The starting design is a 93-residue minibinder of strands and helices, set against single-stranded DNA-binding protein from Staphylococcus. All structures and binding outcomes here are computational estimates, and none has been measured.

Target: MINKVIYSGRIATDLKLRKSKNDKSYVFFNIAVPRQFDNDRTDFINCVVWGKQAESLVNYQSKGNLIILEGSTETYKKDNINMSRCLVEKIIFLENKKDYVAEDDINDEFISADDLPF

Starting binder: GVRVLVKFSRRRLLRLMSEERKRAIRENVRELQERVRGLEGEIKINIRLLSPSRLIFRLELRSPDRSYYEAQAVDSPEDAKEFFREFIRAILR

The binder's first strand pairs with the target's tail at Ile111 and Ala113, while its second helix covers target Leu116 and Phe118. Its second strand runs beside target Asp99 to Glu103, its third reaches target Val58 to Ser62, and its fourth lies along target Lys16 to Lys19. Each variant edits the current lead, initially this design, and is compared with it.

With Arg11Gln and Arg54Asn, predicted affinity decreases sharply, and no reliable pose emerges. In the lead, binder Arg54 hydrogen-bonds to target Ser62 and the backbone of Val58, Asn59 and Gln61. Asparagine is probably too short to span these, though the edit in the first helix may also contribute.

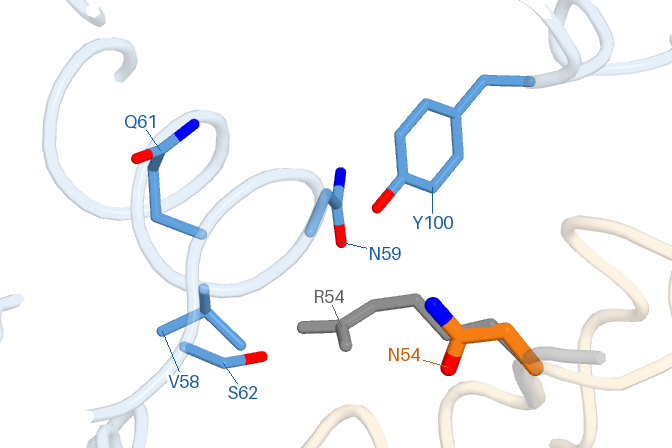
Arg54Asn overlaid on the earlier pose, old side chain gray and new orange, with target Val58, Asn59, Gln61, Ser62 and Tyr100 in blue. Each close-up shows one of several predicted models, with close polar atoms joined by dashes; the text goes by what most predictions agree on, which may be fewer bonds.

Lys7Arg, Arg58Glu and Glu70Ala send computed binding far down, leaving the pose uncertain. The old residues lie against target Asp108 to Phe110, Glu55 and Arg18, respectively. Turning binder Arg58 acidic could replace its salt bridge to target Glu55 with repulsion, but the effects are not separable.

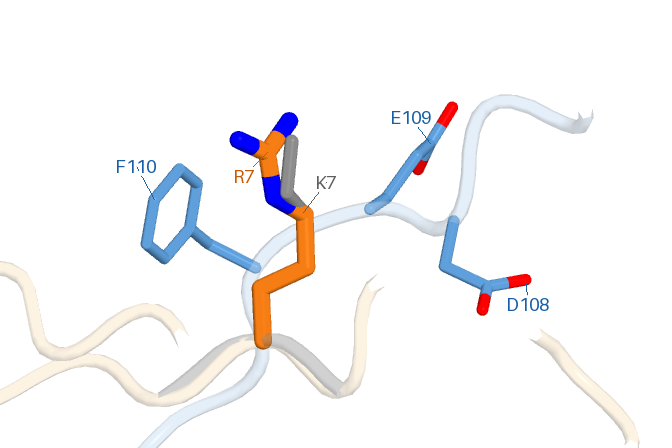
Lys7Arg overlaid on the earlier pose, beside target Asp108, Glu109 and Phe110.

A variant with Val6Ile, Arg10Phe and Ser51Val is expected to be a much weaker binder and has no dependable pose. Binder Val6 fits against target Ala113 and Leu116, while Arg10 and Ser51 sit near target Asp104 and Asp99. Extra bulk, or greasy groups beside acids, could be responsible.

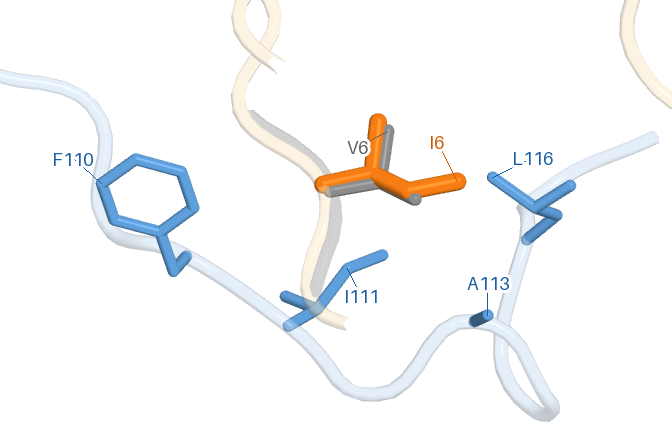
Val6Ile overlaid on the earlier pose, with target Phe110, Ile111, Ala113 and Leu116.

For Leu50Phe, in the second strand, predicted affinity is lower. The ring keeps contact with target Asn59 and Tyr100 and reaches Tyr60, but the backbone hydrogen bond to target Val101 disappears, and binder Arg54 leaves target Tyr100. The larger side chain seems to push the paired backbones apart.

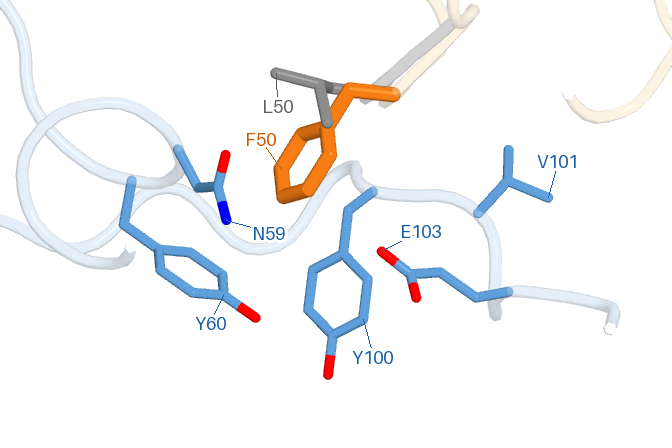
Leu50Phe among target Asn59, Tyr60, Tyr100 and Val101.

Gln33Ser, in the second helix, improves predicted binding. Serine gives up glutamine's hydrogen bond to target Asp114 and only grazes Ala113, which binder Val29 now contacts. A smaller residue may let the tail settle against the helix. This variant becomes the current lead.

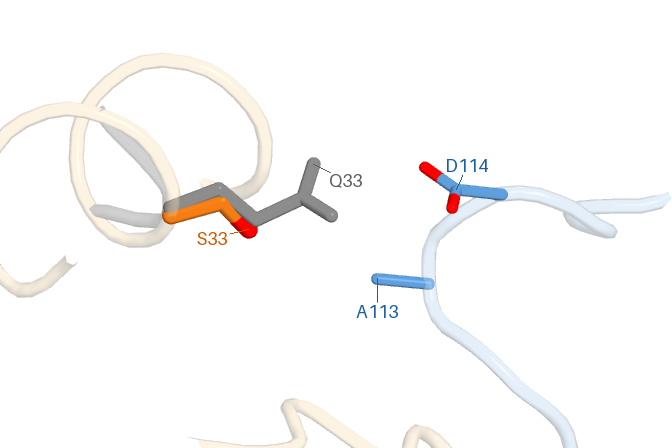
Gln33Ser beside target Ala113 and Asp114.

Computed binding goes up with Arg10Asn, Leu13Arg and Arg26Asp, and all three are carried forward. Binder position 10 loses its salt bridge to target Asp104, but the new Arg13 in the first helix supplies one and rests on target Val101, where leucine made no lasting contact. Binder Asp26 still touches target Phe118, without arginine's hydrogen bond to its backbone. The relocated positive charge may help, though it is not tested alone.

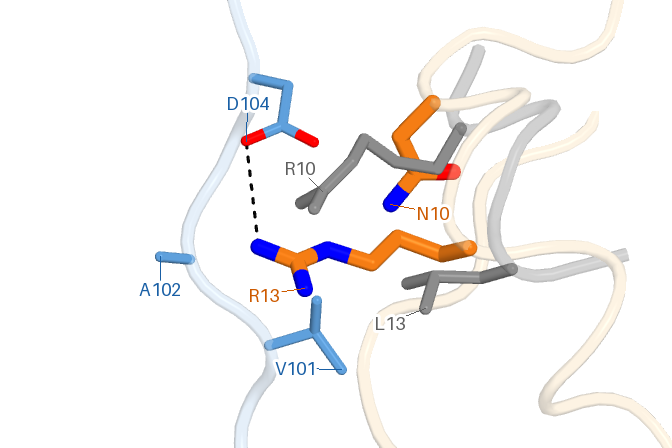
Arg10Asn and Leu13Arg with target Val101, Ala102 and Asp104.

After Ser9Ile, Ile56Leu and Ala73Pro, predicted affinity is far lower and the pose is unresolved. The original residues only brush the target, so contacts explain little. Proline might distort the fourth strand, since it cannot donate a backbone hydrogen bond.

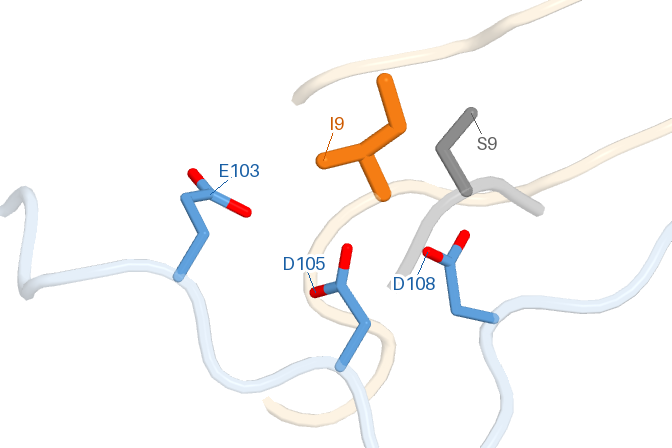
Ser9Ile near target Glu103, Asp105 and Asp108.

Predicted affinity increases with Arg58His and Tyr68Leu, giving a new lead. Neither new residue holds a steady contact, so the bridge to target Glu55 and the ring's contact with target Arg18 both go. Instead, binder Glu70 forms a salt bridge with target Arg18, and binder Phe83 meets target Lys16. This rearrangement may outweigh the losses.

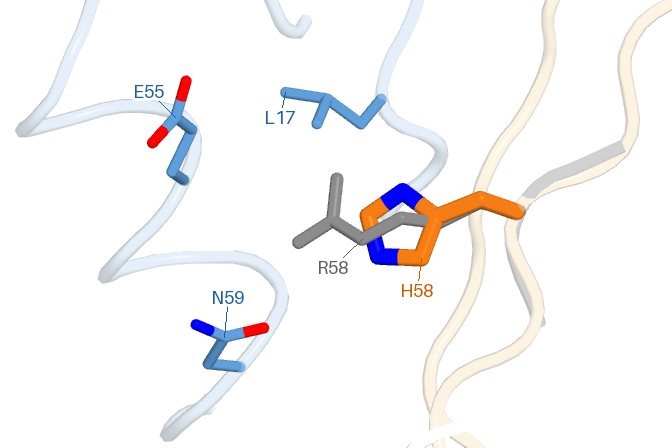
Arg58His with target Leu17, Glu55 and Asn59.

Val6Lys, Ser9Ala and Glu70Asp greatly reduce predicted binding, and no trustworthy pose remains. Lysine puts a charge where valine meets target Ala113 and Leu116, and aspartate shortens the acid that reaches target Arg18. Either could be costly, whereas binder Ser9 has little contact to lose.

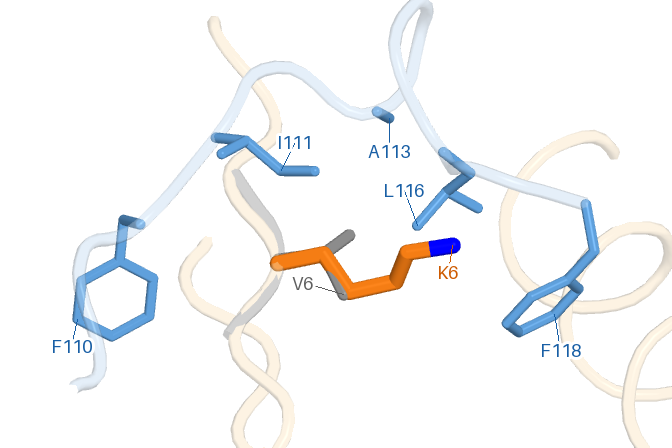
Val6Lys overlaid on the earlier pose, with target Ile111, Ala113, Leu116 and Phe118.

With Tyr69Asp alone, computed binding goes down steeply and the model cannot place the binder with confidence. This fourth-strand tyrosine lies across target Leu17, Arg18 and Lys19. Aspartate might seem suited to those basic residues, but the site apparently needs a broad surface against their hydrocarbon portions.

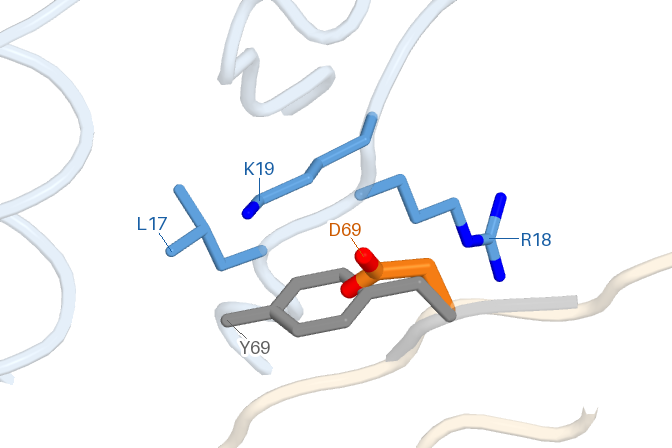
Tyr69Asp overlaid on the earlier pose, against target Leu17, Arg18 and Lys19.

Predicted binding is essentially unchanged by Asp26Arg and Gln72Glu, so neither is kept. Binder Arg26 regains its hydrogen bond to the backbone of target Phe118, while Glu72 loosens from target Lys16 and binder Glu70 moves in. Either these contacts matter little or the changes cancel.

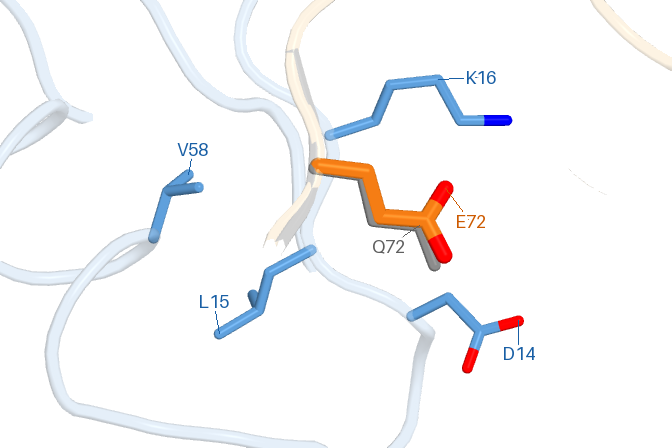
Gln72Glu near target Leu15, Lys16 and Val58.

Lys22Glu, Arg54Gln and Tyr69Phe yield what is expected to be a far weaker binder, without a credible pose. The edits touch the contacts with target Phe118, Val58 to Ser62, and Leu17 to Lys19, respectively. As with asparagine earlier, glutamine probably cannot reproduce the hydrogen bonds of binder Arg54, though the other edits cloud that reading.

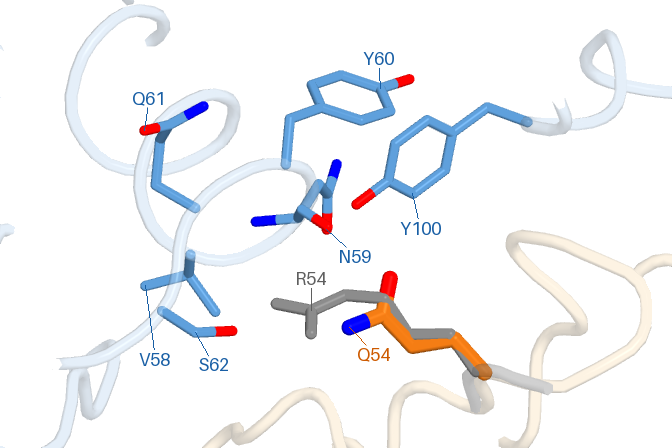
Arg54Gln overlaid on the earlier pose, with target Val58, Asn59, Gln61, Ser62 and Tyr100.

Leu5Ile leaves predicted affinity about level, and the lead stands. Isoleucine retains the contact with target Phe110 and adds Ile111, suggesting that either aliphatic shape suits this first-strand position.

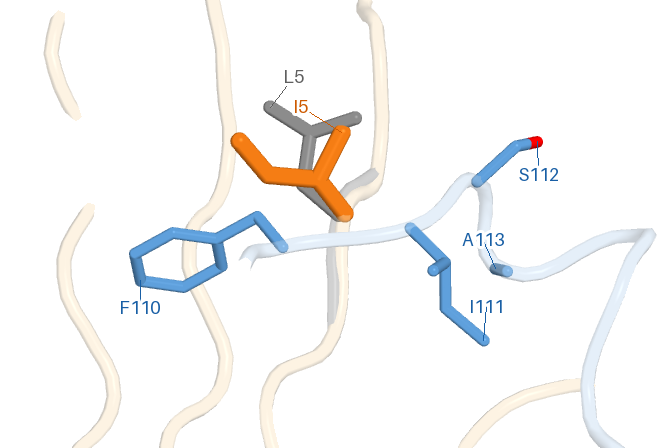
Leu5Ile against target Phe110 and Ile111.

Predicted affinity is lower with Val6Met, Arg13Pro and Ala71Gly. Methionine loses contact with target Ala113, proline gives up target Val101 and Asp104, and glycine no longer nestles against target Leu17. The backbone hydrogen bonds at binder positions 6 and 71 survive, which points toward lost side-chain contacts as the cause.

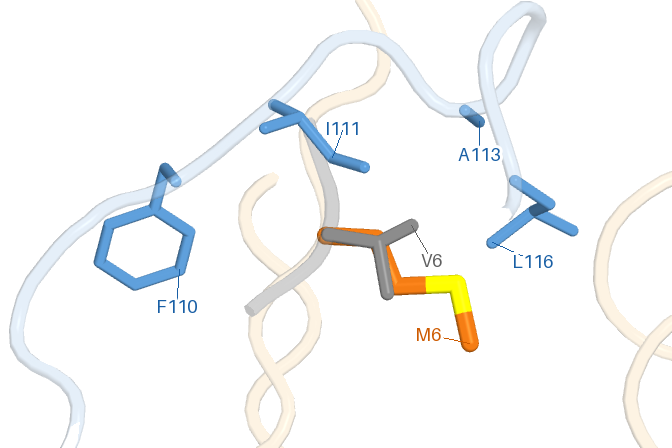
Val6Met with target Ile111, Ala113 and Leu116.

Under Arg11Phe, Leu49Ile and Pro52Arg, computed binding goes down. The first two new residues merely skim target Asn107 and Val101. Binder position 52 loses proline's contact with target Asp99, and arginine forms no salt bridge in return. Losing a rigid loop residue may matter too.

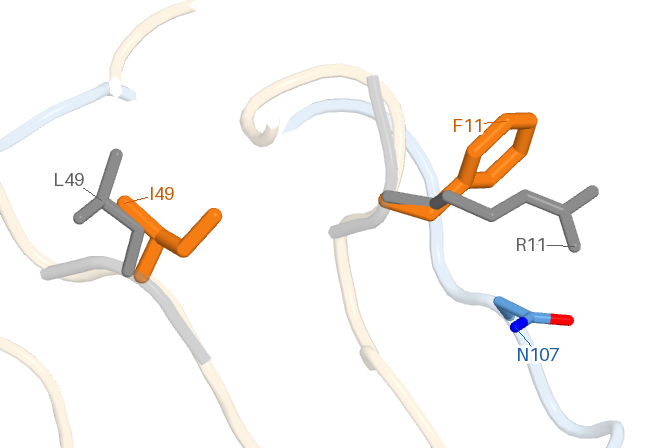
Arg11Phe and Leu49Ile, with target Asn107.

Arg11Gln with Arg12Lys makes no appreciable difference to predicted binding and is not retained. Neither first-helix arginine steadily contacts the target in the current lead, and Gln11 adds only a backbone hydrogen bond to target Asp108. This tolerance suggests that Arg54Asn drove the decline in the first variant, although the lead has since changed.

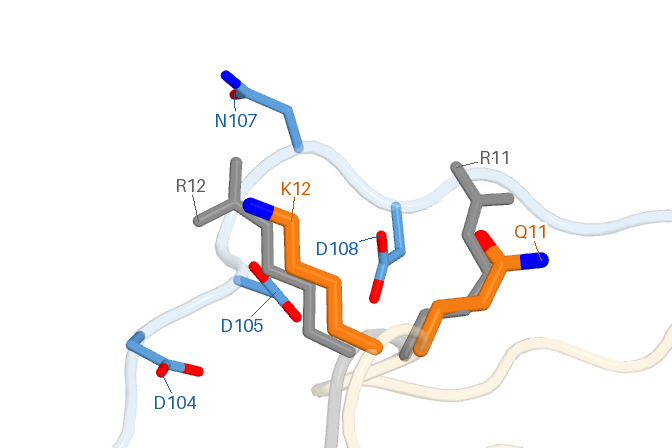
Arg11Gln and Arg12Lys near target Asp104, Asn107 and Asp108.

With Lys22Pro, predicted affinity holds roughly steady, and the lead stays. Proline touches target Phe118 as lysine does, so this second-helix position seems not to need a positive charge.

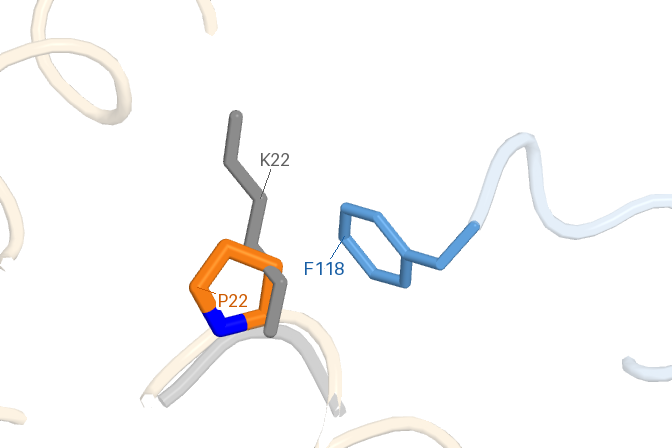
Lys22Pro beside target Phe118.

Predicted binding is reduced by Val29Phe and Tyr69Phe. Both keep their partners, target Ala113 and Leu116 for the first and Leu17 to Lys19 for the second, while binder Gln72 leaves target Lys16. Crowding at position 29 or the missing hydroxyl could be responsible, but the contacts do not settle it.

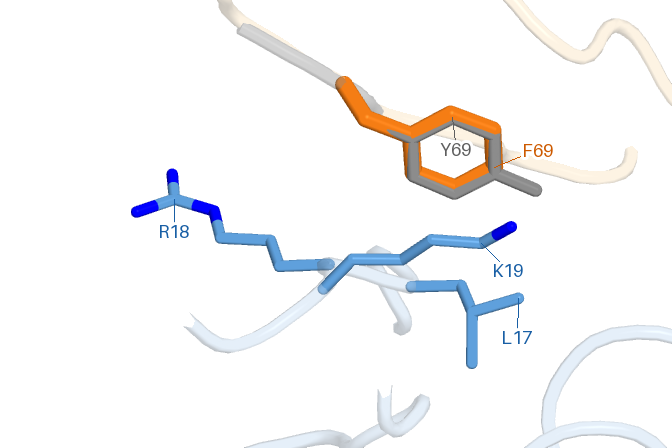
Tyr69Phe against target Leu17, Arg18 and Lys19.

For Phe8Tyr, Leu49Trp and Glu70Tyr, predicted affinity decreases greatly. Binder Tyr8 loses target Leu116, Tyr70 touches target Arg18 without a salt bridge, and Trp49 still hardly reaches target Val101. Binder Ile25 also leaves target Phe118, and binder Arg13 loses its bridge to target Asp104. The added hydroxyl and bulk may unsettle the tail's seating.

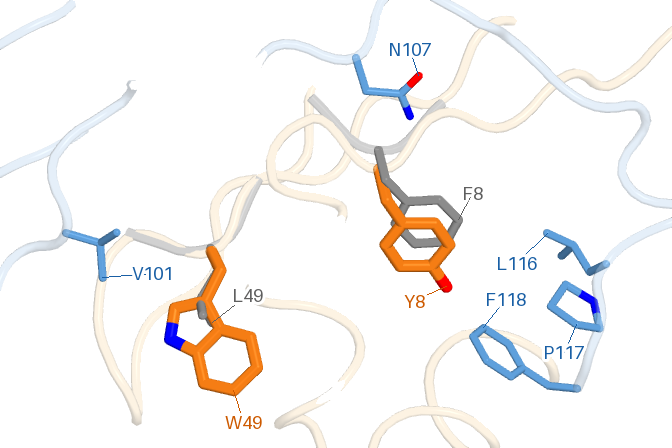
Phe8Tyr and Leu49Trp with target Val101, Leu116 and Phe118.

The best design carries Arg10Asn, Leu13Arg, Arg26Asp, Gln33Ser, Arg58His and Tyr68Leu. Its predicted affinity is far higher than that of the starting design, and its interface is modelled with confidence.

Final binder: GVRVLVKFSNRRRLRLMSEERKRAIDENVRELSERVRGLEGEIKINIRLLSPSRLIFHLELRSPDRSLYEAQAVDSPEDAKEFFREFIRAILR

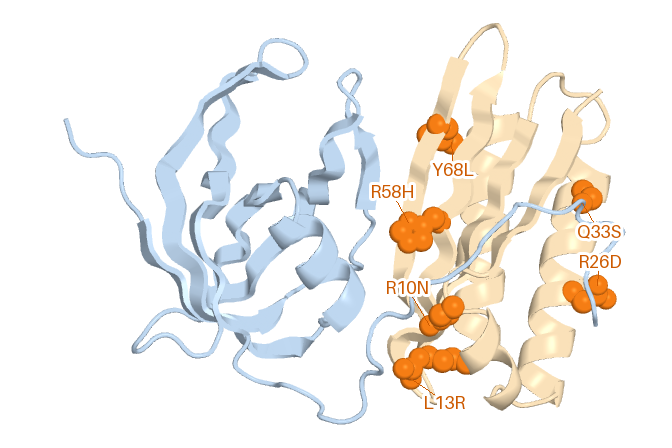
The final complex, target pale blue and binder pale orange, with side chains that differ from the start as orange spheres.

The predictions favor a binder that pairs its backbone with target Leu17, Val101, Ile111 and Ala113 and cradles the target's hydrophobic tail. On the binder, that means Val4, Val6, Phe8, Ile25 and Val29 around the tail, leucine or isoleucine at 5, and a small residue at 33. They also favor leucine over phenylalanine at 50, and tyrosine at 69 across target Leu17 to Lys19.

The favored polar contacts, inferred mostly from combined edits, are binder Arg54 to target Val58 to Ser62, binder Arg13 to target Asp104, and binder Glu70 to target Arg18. Binder positions 11, 12, 22 and 26 appear to allow some latitude. The predictions argue against shortening Arg54, putting a small acid at 69, and adding bulk or charge where the tail's hydrophobic residues rest.